# Editing a minibinder against a putative glyoxalase

The target is a putative glyoxalase/bleomycin resistance protein/dioxygenase from Alphaproteobacteria.

Target sequence: MENADSTPEGYNSITPYFSVVDADRLILFLTAAFGACVIRESRYEDNRIQHARLRIGNSIIMLNESSNDYPANTSQMHLFVNDTDVAYERALKLAAVSKMEPNDRPHGDRMAGIKDPCGNIWWIATHRS

Starting binder: NKKKELLKLELEKARKASKKAFAKIEKLLDKAGPEGIIKISKKESEKLVKEFDKQWAKLKKAREKVAAN

Computed backbone of the complex, before any changes:
Amino acid sequence: MENADSTPEGYNSITPYFSVVDADRLILFLTAAFGACVIRESRYEDNRIQHARLRIGNSIIMLNESSNDYPANTSQMHLFVNDTDVAYERALKLAAVSKMEPNDRPHGDRMAGIKDPCGNIWWIATHRS
Amino acid sequence: NKKKELLKLELEKARKASKKAFAKIEKLLDKAGPEGIIKISKKESEKLVKEFDKQWAKLKKAREKVAAN
Repeated sequence: MENADSTPEGYNSITPYFSVVDADRLILFLTAAFGACVIRESRYEDNRIQHARLRIGNSIIMLNESSNDYPANTSQMHLFVNDTDVAYERALKLAAVSKMEPNDRPHGDRMAGIKDPCGNIWWIATHRS
Repeated sequence: NKKKELLKLELEKARKASKKAFAKIEKLLDKAGPEGIIKISKKESEKLVKEFDKQWAKLKKAREKVAAN
């Protein structure tokens, strides 16, 4: 009978994976804008990111520098944060492009949207219960 | 080879310069704090971002040189 549980401790079954141009620039952005913390990284001889794992809040994401074997893509993420307005302003001061200014949504969350330097869209929200 | 090792030293120098330039932006934002971030002038933040972009462009060129050799 096969072992049914192969998820490493601290991970969820689904982990977002970014393949982007200038992956280490994205790491710098996420660290400064959203408080991301690098938990693992490895680099090619030319210093490009071969693999990185970041913690943002209670979640883990993975990313690499794109290549012919791992072509670049863009993603949309929804991110809960403690203060949407603060995260939005930090992102803009770090050269993100506004997609939606902070506003109160009908369901009660405060939400904003930005595009990061690699073209990913981040929908940033603060839940109010 | 000897040329590649020199290019790798220049690459590391460029990486450190990029991180230093980015750290200036982080310091500006951290000093402002949650209540002060909106008050940072666009001119001030853009100046530091442009310096970072300059250093980043140098880093990318250094990477290309290592990859080509």

Every structure and binding effect described here is computed rather than measured.

## Design 1

Does R63M sacrifice binding strength? Yes, predicted strength falls sharply. The binder's Arg63, in its second helix, forms a salt bridge with target Asp24 and hydrogen-bonds to target Asn47. Methionine offers neither charge nor a side-chain hydrogen-bond donor, and leaving these partners unserved may explain why no reliable complex emerges. The starting binder remains the parent.

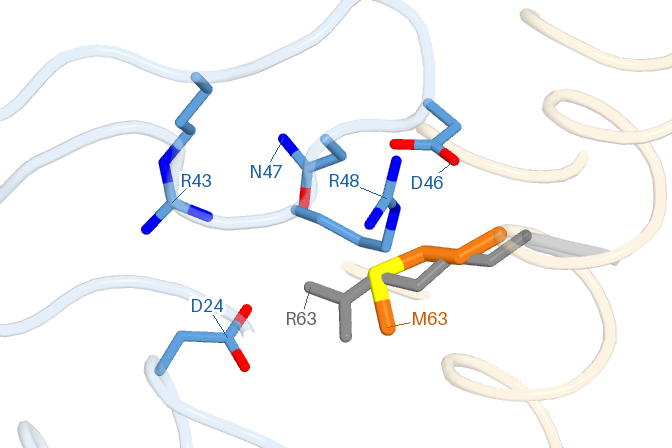
R63M, overlaid on the parent's pose near Asp24 and Asn47, with the old side chain gray, the new one orange and target residues blue. Only one of the repeated predictions is pictured each time, with dashes for its possible hydrogen bonds; the text goes by what most predictions agree on, which may be fewer bonds.

## Design 2

Would A68K hurt how this binder sticks to the target? Yes, it is predicted to hurt badly. Neither alanine nor lysine at this second-helix position touches the target consistently. The distant binder residue Ile38 loses contact with target Glu89, but that hardly explains the drop.

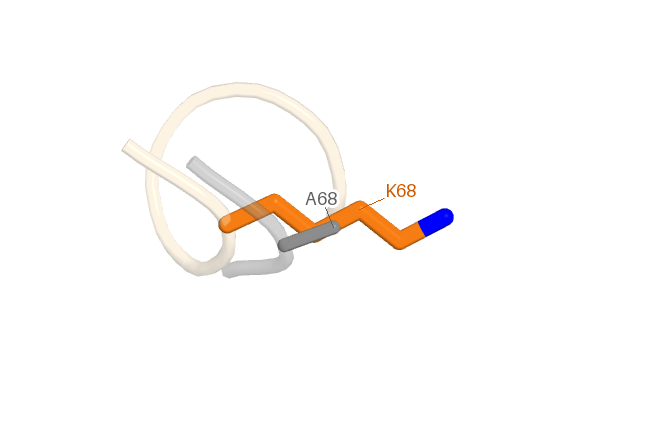
A68K, with no target residue close enough to draw.

## Design 3

Is F22V/W56L/R63I deleterious to binding? Yes, severely so in the prediction, which yields no trustworthy pose. In the parent, first-helix Phe22 rests against target Leu28, Ala32 and Leu94, while second-helix Trp56 covers target Asp22, Asp24 and Arg25. Both rings give way to smaller side chains and Arg63's polar contacts are given up, so blame cannot be divided.

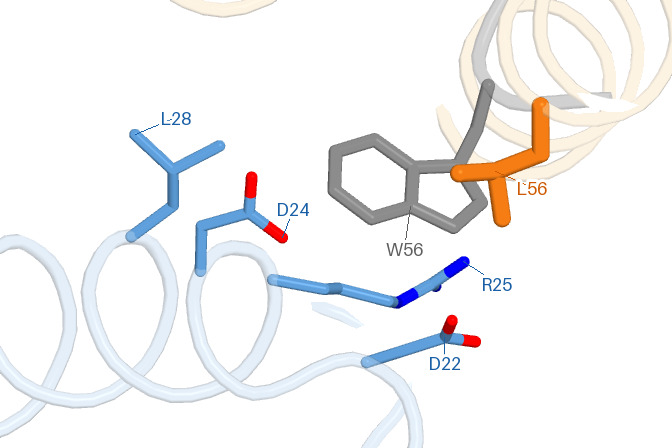
W56L, overlaid on the parent's pose near target Asp22, Asp24 and Arg25.

## Design 4

Does I38K sacrifice binding strength? No, predicted strength improves. This binder loop position lies against target Glu89 before and after the edit. A positive side chain plausibly suits that acidic neighbour better, although no salt bridge appears. This design becomes the parent.

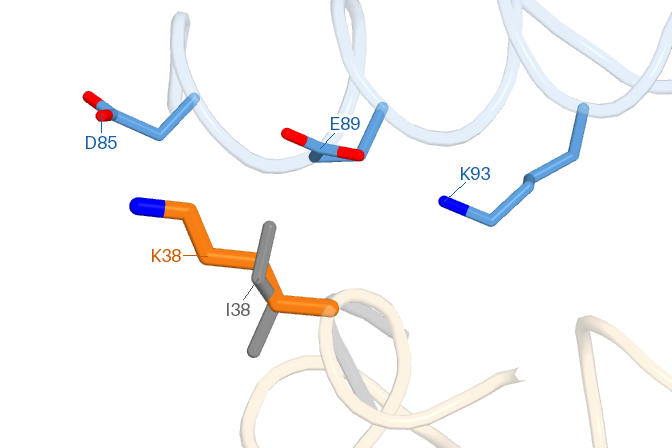
I38K beside target Asp85, Glu89 and Lys93.

## Design 5

Would F22A/P34Q/K60E hurt the binder's hold? Yes, a large loss is expected, and no convincing complex forms. Alanine removes Phe22's ring from the hydrophobic patch, and glutamate puts a negative charge where binder Lys60 pairs with target Asp22. Either could be costly. Pro34, in the binder's loop, only grazes target Val86 in the parent.

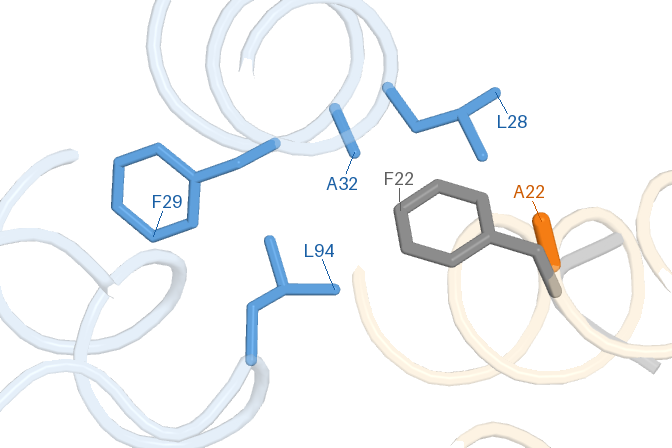
F22A, overlaid on the parent's pose near target Leu28, Ala32 and Leu94.

## Design 6

Is I25L deleterious to binding? No, it is predicted to be roughly neutral. Both side chains reach target Leu94 from the first helix, suggesting that either hydrophobic shape will do. The parent keeps isoleucine.

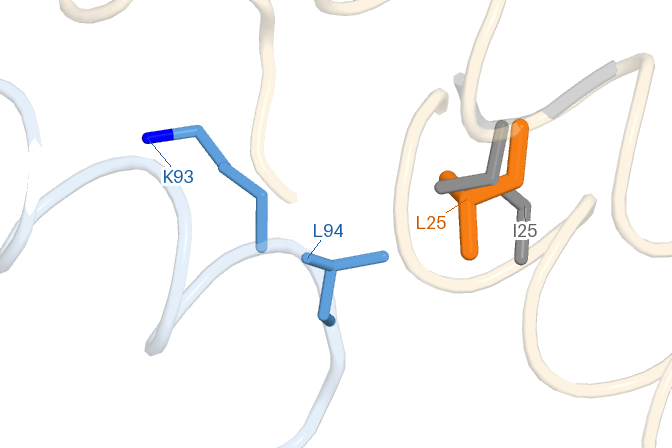
I25L beside target Lys93 and Leu94.

## Design 7

Does V49I/F52Y/R63L sacrifice binding strength? Yes, modelled strength drops steeply and the pose becomes uncertain. In the parent's second helix, Val49 only brushes the target, while Phe52 lies against target Arg25 and Leu28. Leucine cannot reproduce Arg63's salt bridge, a likely cost, though the added methyl and hydroxyl groups may also matter.

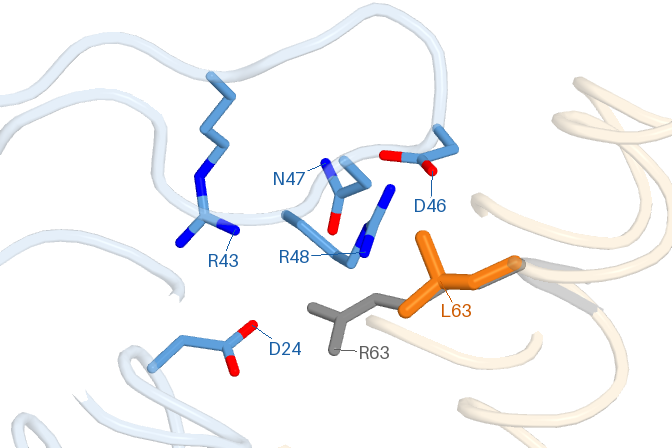
R63L, overlaid on the parent's pose near target Asp24, Asn47 and Arg48.

## Design 8

Would E64D hurt how the binder sticks? No, likely no real effect is to be expected. Second-helix Glu64 has no lasting target contact, whereas the shorter aspartate forms a salt bridge with target Arg48. Water may compete for this pairing, leaving little net gain. The parent stays.

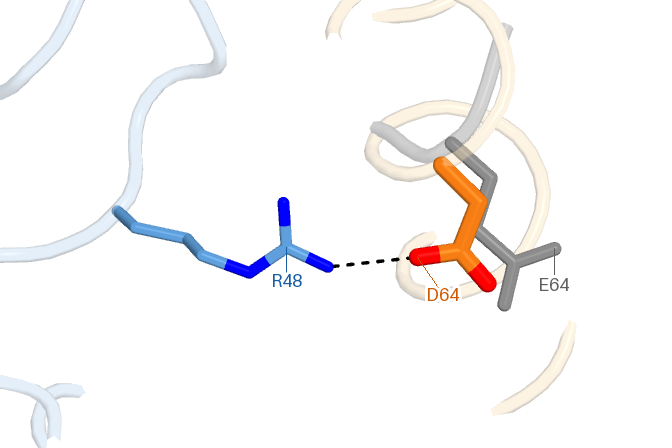
E64D beside target Arg48.

## Design 9

Is E12K/L29A/W56F deleterious to binding? Yes, strongly so in the model. First-helix Leu29 touches target Arg90, Lys93 and Leu94, but alanine reaches only Ala32. Phenylalanine loses Trp56's hydrogen bond to target Asp22 and its contact with Arg25. Binder position 12 stays clear of the target. A new backbone hydrogen bond from binder Ile40 to target Lys93 apparently cannot offset the thinner packing.

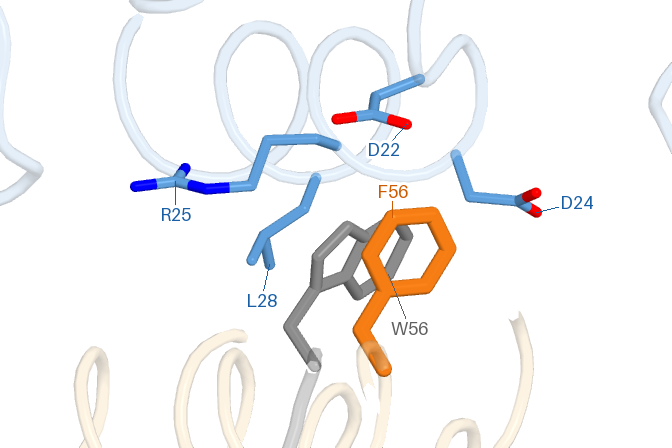
W56F beside target Asp22, Asp24 and Arg25.

## Design 10

Does E26L/F52T/W56Y sacrifice binding strength? Yes, the computed loss is large. First-helix Leu26 touches target Ala32 as glutamate did, but threonine gives up Phe52's contacts with target Arg25 and Leu28. Tyr56 keeps target Asp24 and Arg25 yet misses Asp22, which binder Lys60 also stops resting against. Shrinking both aromatic side chains probably outweighs binder Val49's new contact with target Leu94.

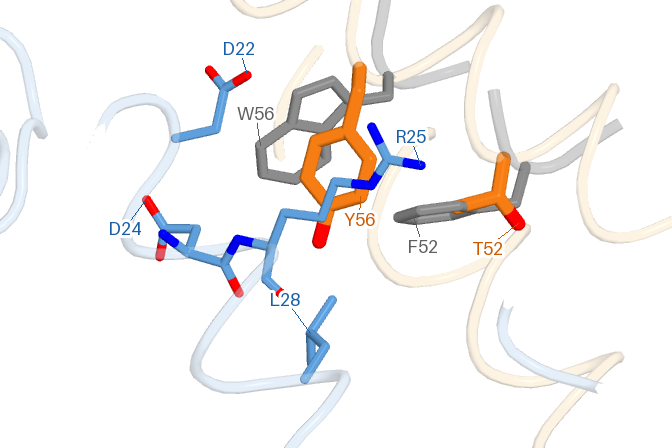
W56Y and F52T beside target Asp22, Arg25 and Leu28.

## Design 11

Would L11F/I25W/D30F hurt the binder's hold? Yes, it is predicted to hurt greatly, leaving no dependable pose. Along the parent's first helix, Leu11 meets target Asp46 and Asn47, Ile25 meets Leu94, and Asp30 pairs with Arg90. The rings may crowd these sites, and phenylalanine cannot keep the salt bridge.

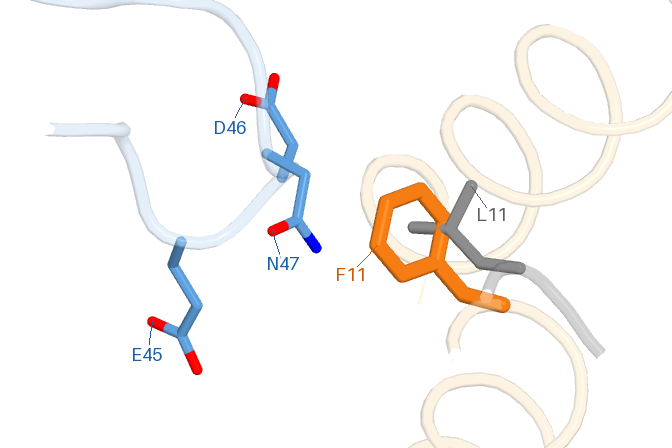
L11F, overlaid on the parent's pose near target Glu45, Asp46 and Asn47.

## Design 12

Is K42D deleterious to binding? No, it is computed to be about neutral. Neither side chain at this second-helix position engages the target steadily, which probably explains why reversing the charge matters little. The parent is unchanged.

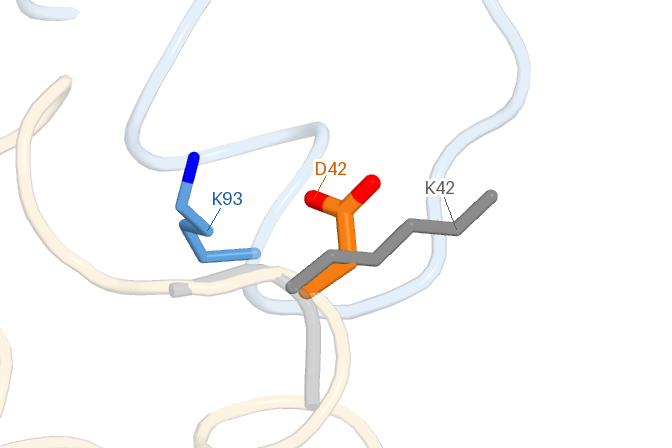
K42D near target Lys93.

## Design 13

Does I37V sacrifice binding strength? No, predicted strength is preserved. Valine keeps this binder loop's contacts with target Glu89 and Arg90, and a backbone hydrogen bond to Lys93 appears. With no clear gain, the edit is not carried forward.

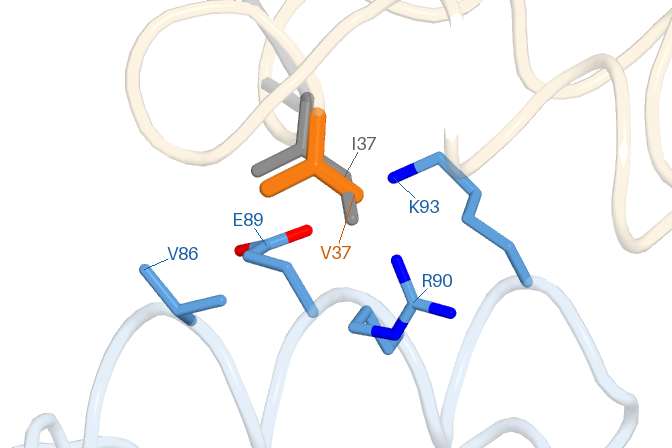
I37V beside target Glu89, Arg90 and Lys93.

## Design 14

Would I37L hurt how the binder sticks? No, the prediction barely moves. Leucine makes the same contacts as valine and also reaches target Val86. The site seems tolerant of aliphatic shape, and the parent retains isoleucine.

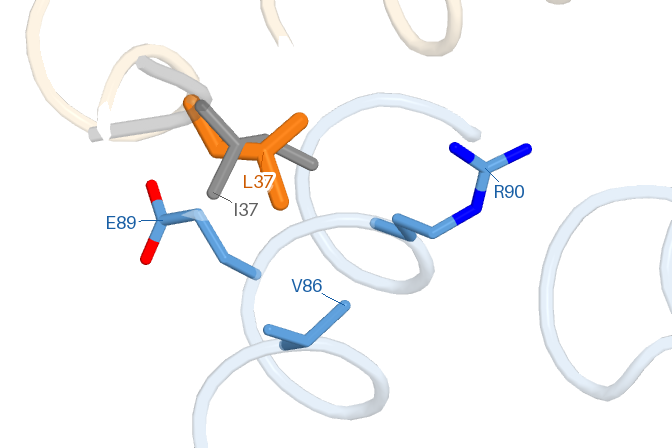
I37L beside target Val86, Glu89 and Arg90.

## Design 15

Is R63Y deleterious to binding? Yes, the predicted damage is large. Tyrosine hydrogen-bonds to target Asn47 but loses arginine's contacts with Asp24 and Arg48, while binder Leu11 slips off target Asp46. Serving Asn47 without Asp24 appears insufficient.

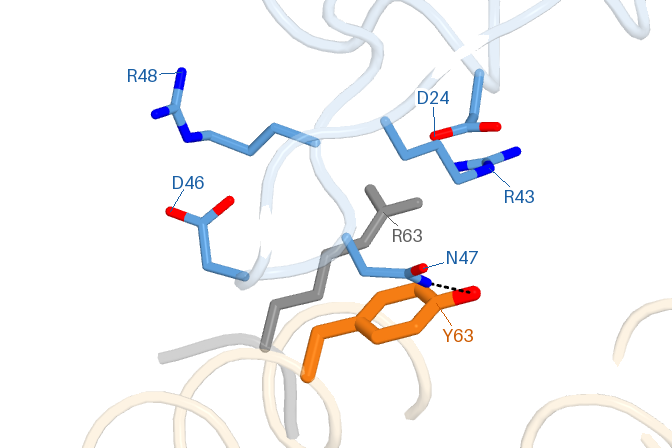
R63Y beside target Asp24, Asn47 and Arg48.

## Design 16

Does L59Y/R63M/E64D sacrifice binding strength? No, predicted strength improves, and this becomes the parent. Second-helix Leu59 has no steady target contact, but tyrosine hydrogen-bonds to target Asp24 and Asn47, formerly Arg63's partners. Met63 lies against target Asp46 and Arg48, Asp64 pairs with Arg48, and binder Ala67 now touches Asp46.

On earlier parents, R63M alone fares far worse and E64D alone changes little. Tyr59 therefore plausibly takes over arginine's polar role, though L59Y is never tested alone.

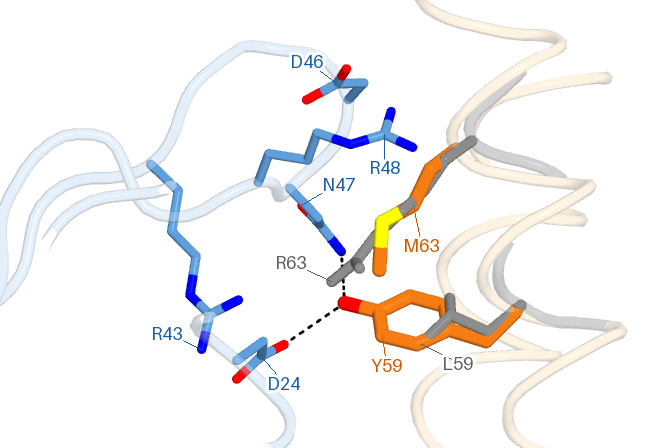
R63M and L59Y beside target Asp24, Asp46, Asn47 and Arg48.

## What this target wants

The best design overall carries I38K/L59Y/R63M/E64D and has a confidently predicted interface.

Final binder: NKKKELLKLELEKARKASKKAFAKIEKLLDKAGPEGIKKISKKESEKLVKEFDKQWAKYKKAMDKVAAN

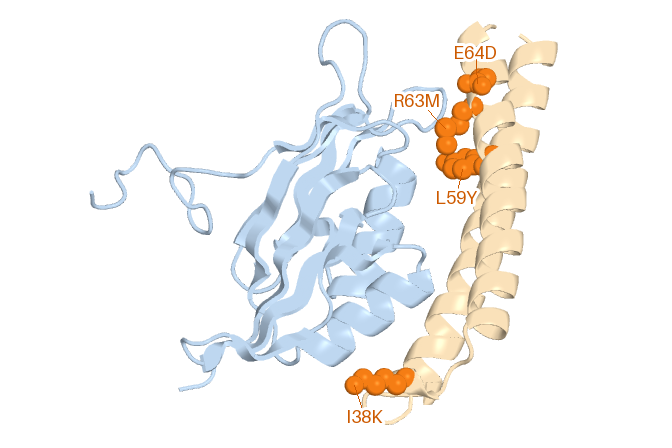
The final complex, with the target pale blue, the binder pale orange and the changed side chains as orange spheres.

The predictions favor a polar partner for target Asp24 and Asn47: either binder Arg63, or Tyr59 accompanied by Met63 and Asp64. They also favor lysine at binder position 38, beside target Glu89.

Hydrophobic binder residues Phe22, Ile25 and Leu29 cover the patch around target Leu94, while aromatic Phe52 and Trp56 cover the stretch from target Asp22 to Leu28. Binder Lys4 and Lys8 pair with target Glu45, Asp30 with Arg90, Asp53 with Arg25, and Lys60 with Asp22. Similar aliphatic side chains are tolerated at binder positions 25 and 37.

The predictions argue against replacing Arg63 without another partner for Asp24, and against A68K, for unclear reasons. They also disfavor shrinking the large hydrophobic side chains, adding rings at binder positions 11, 25 and 30, or making position 60 acidic, although that evidence comes only from combined edits.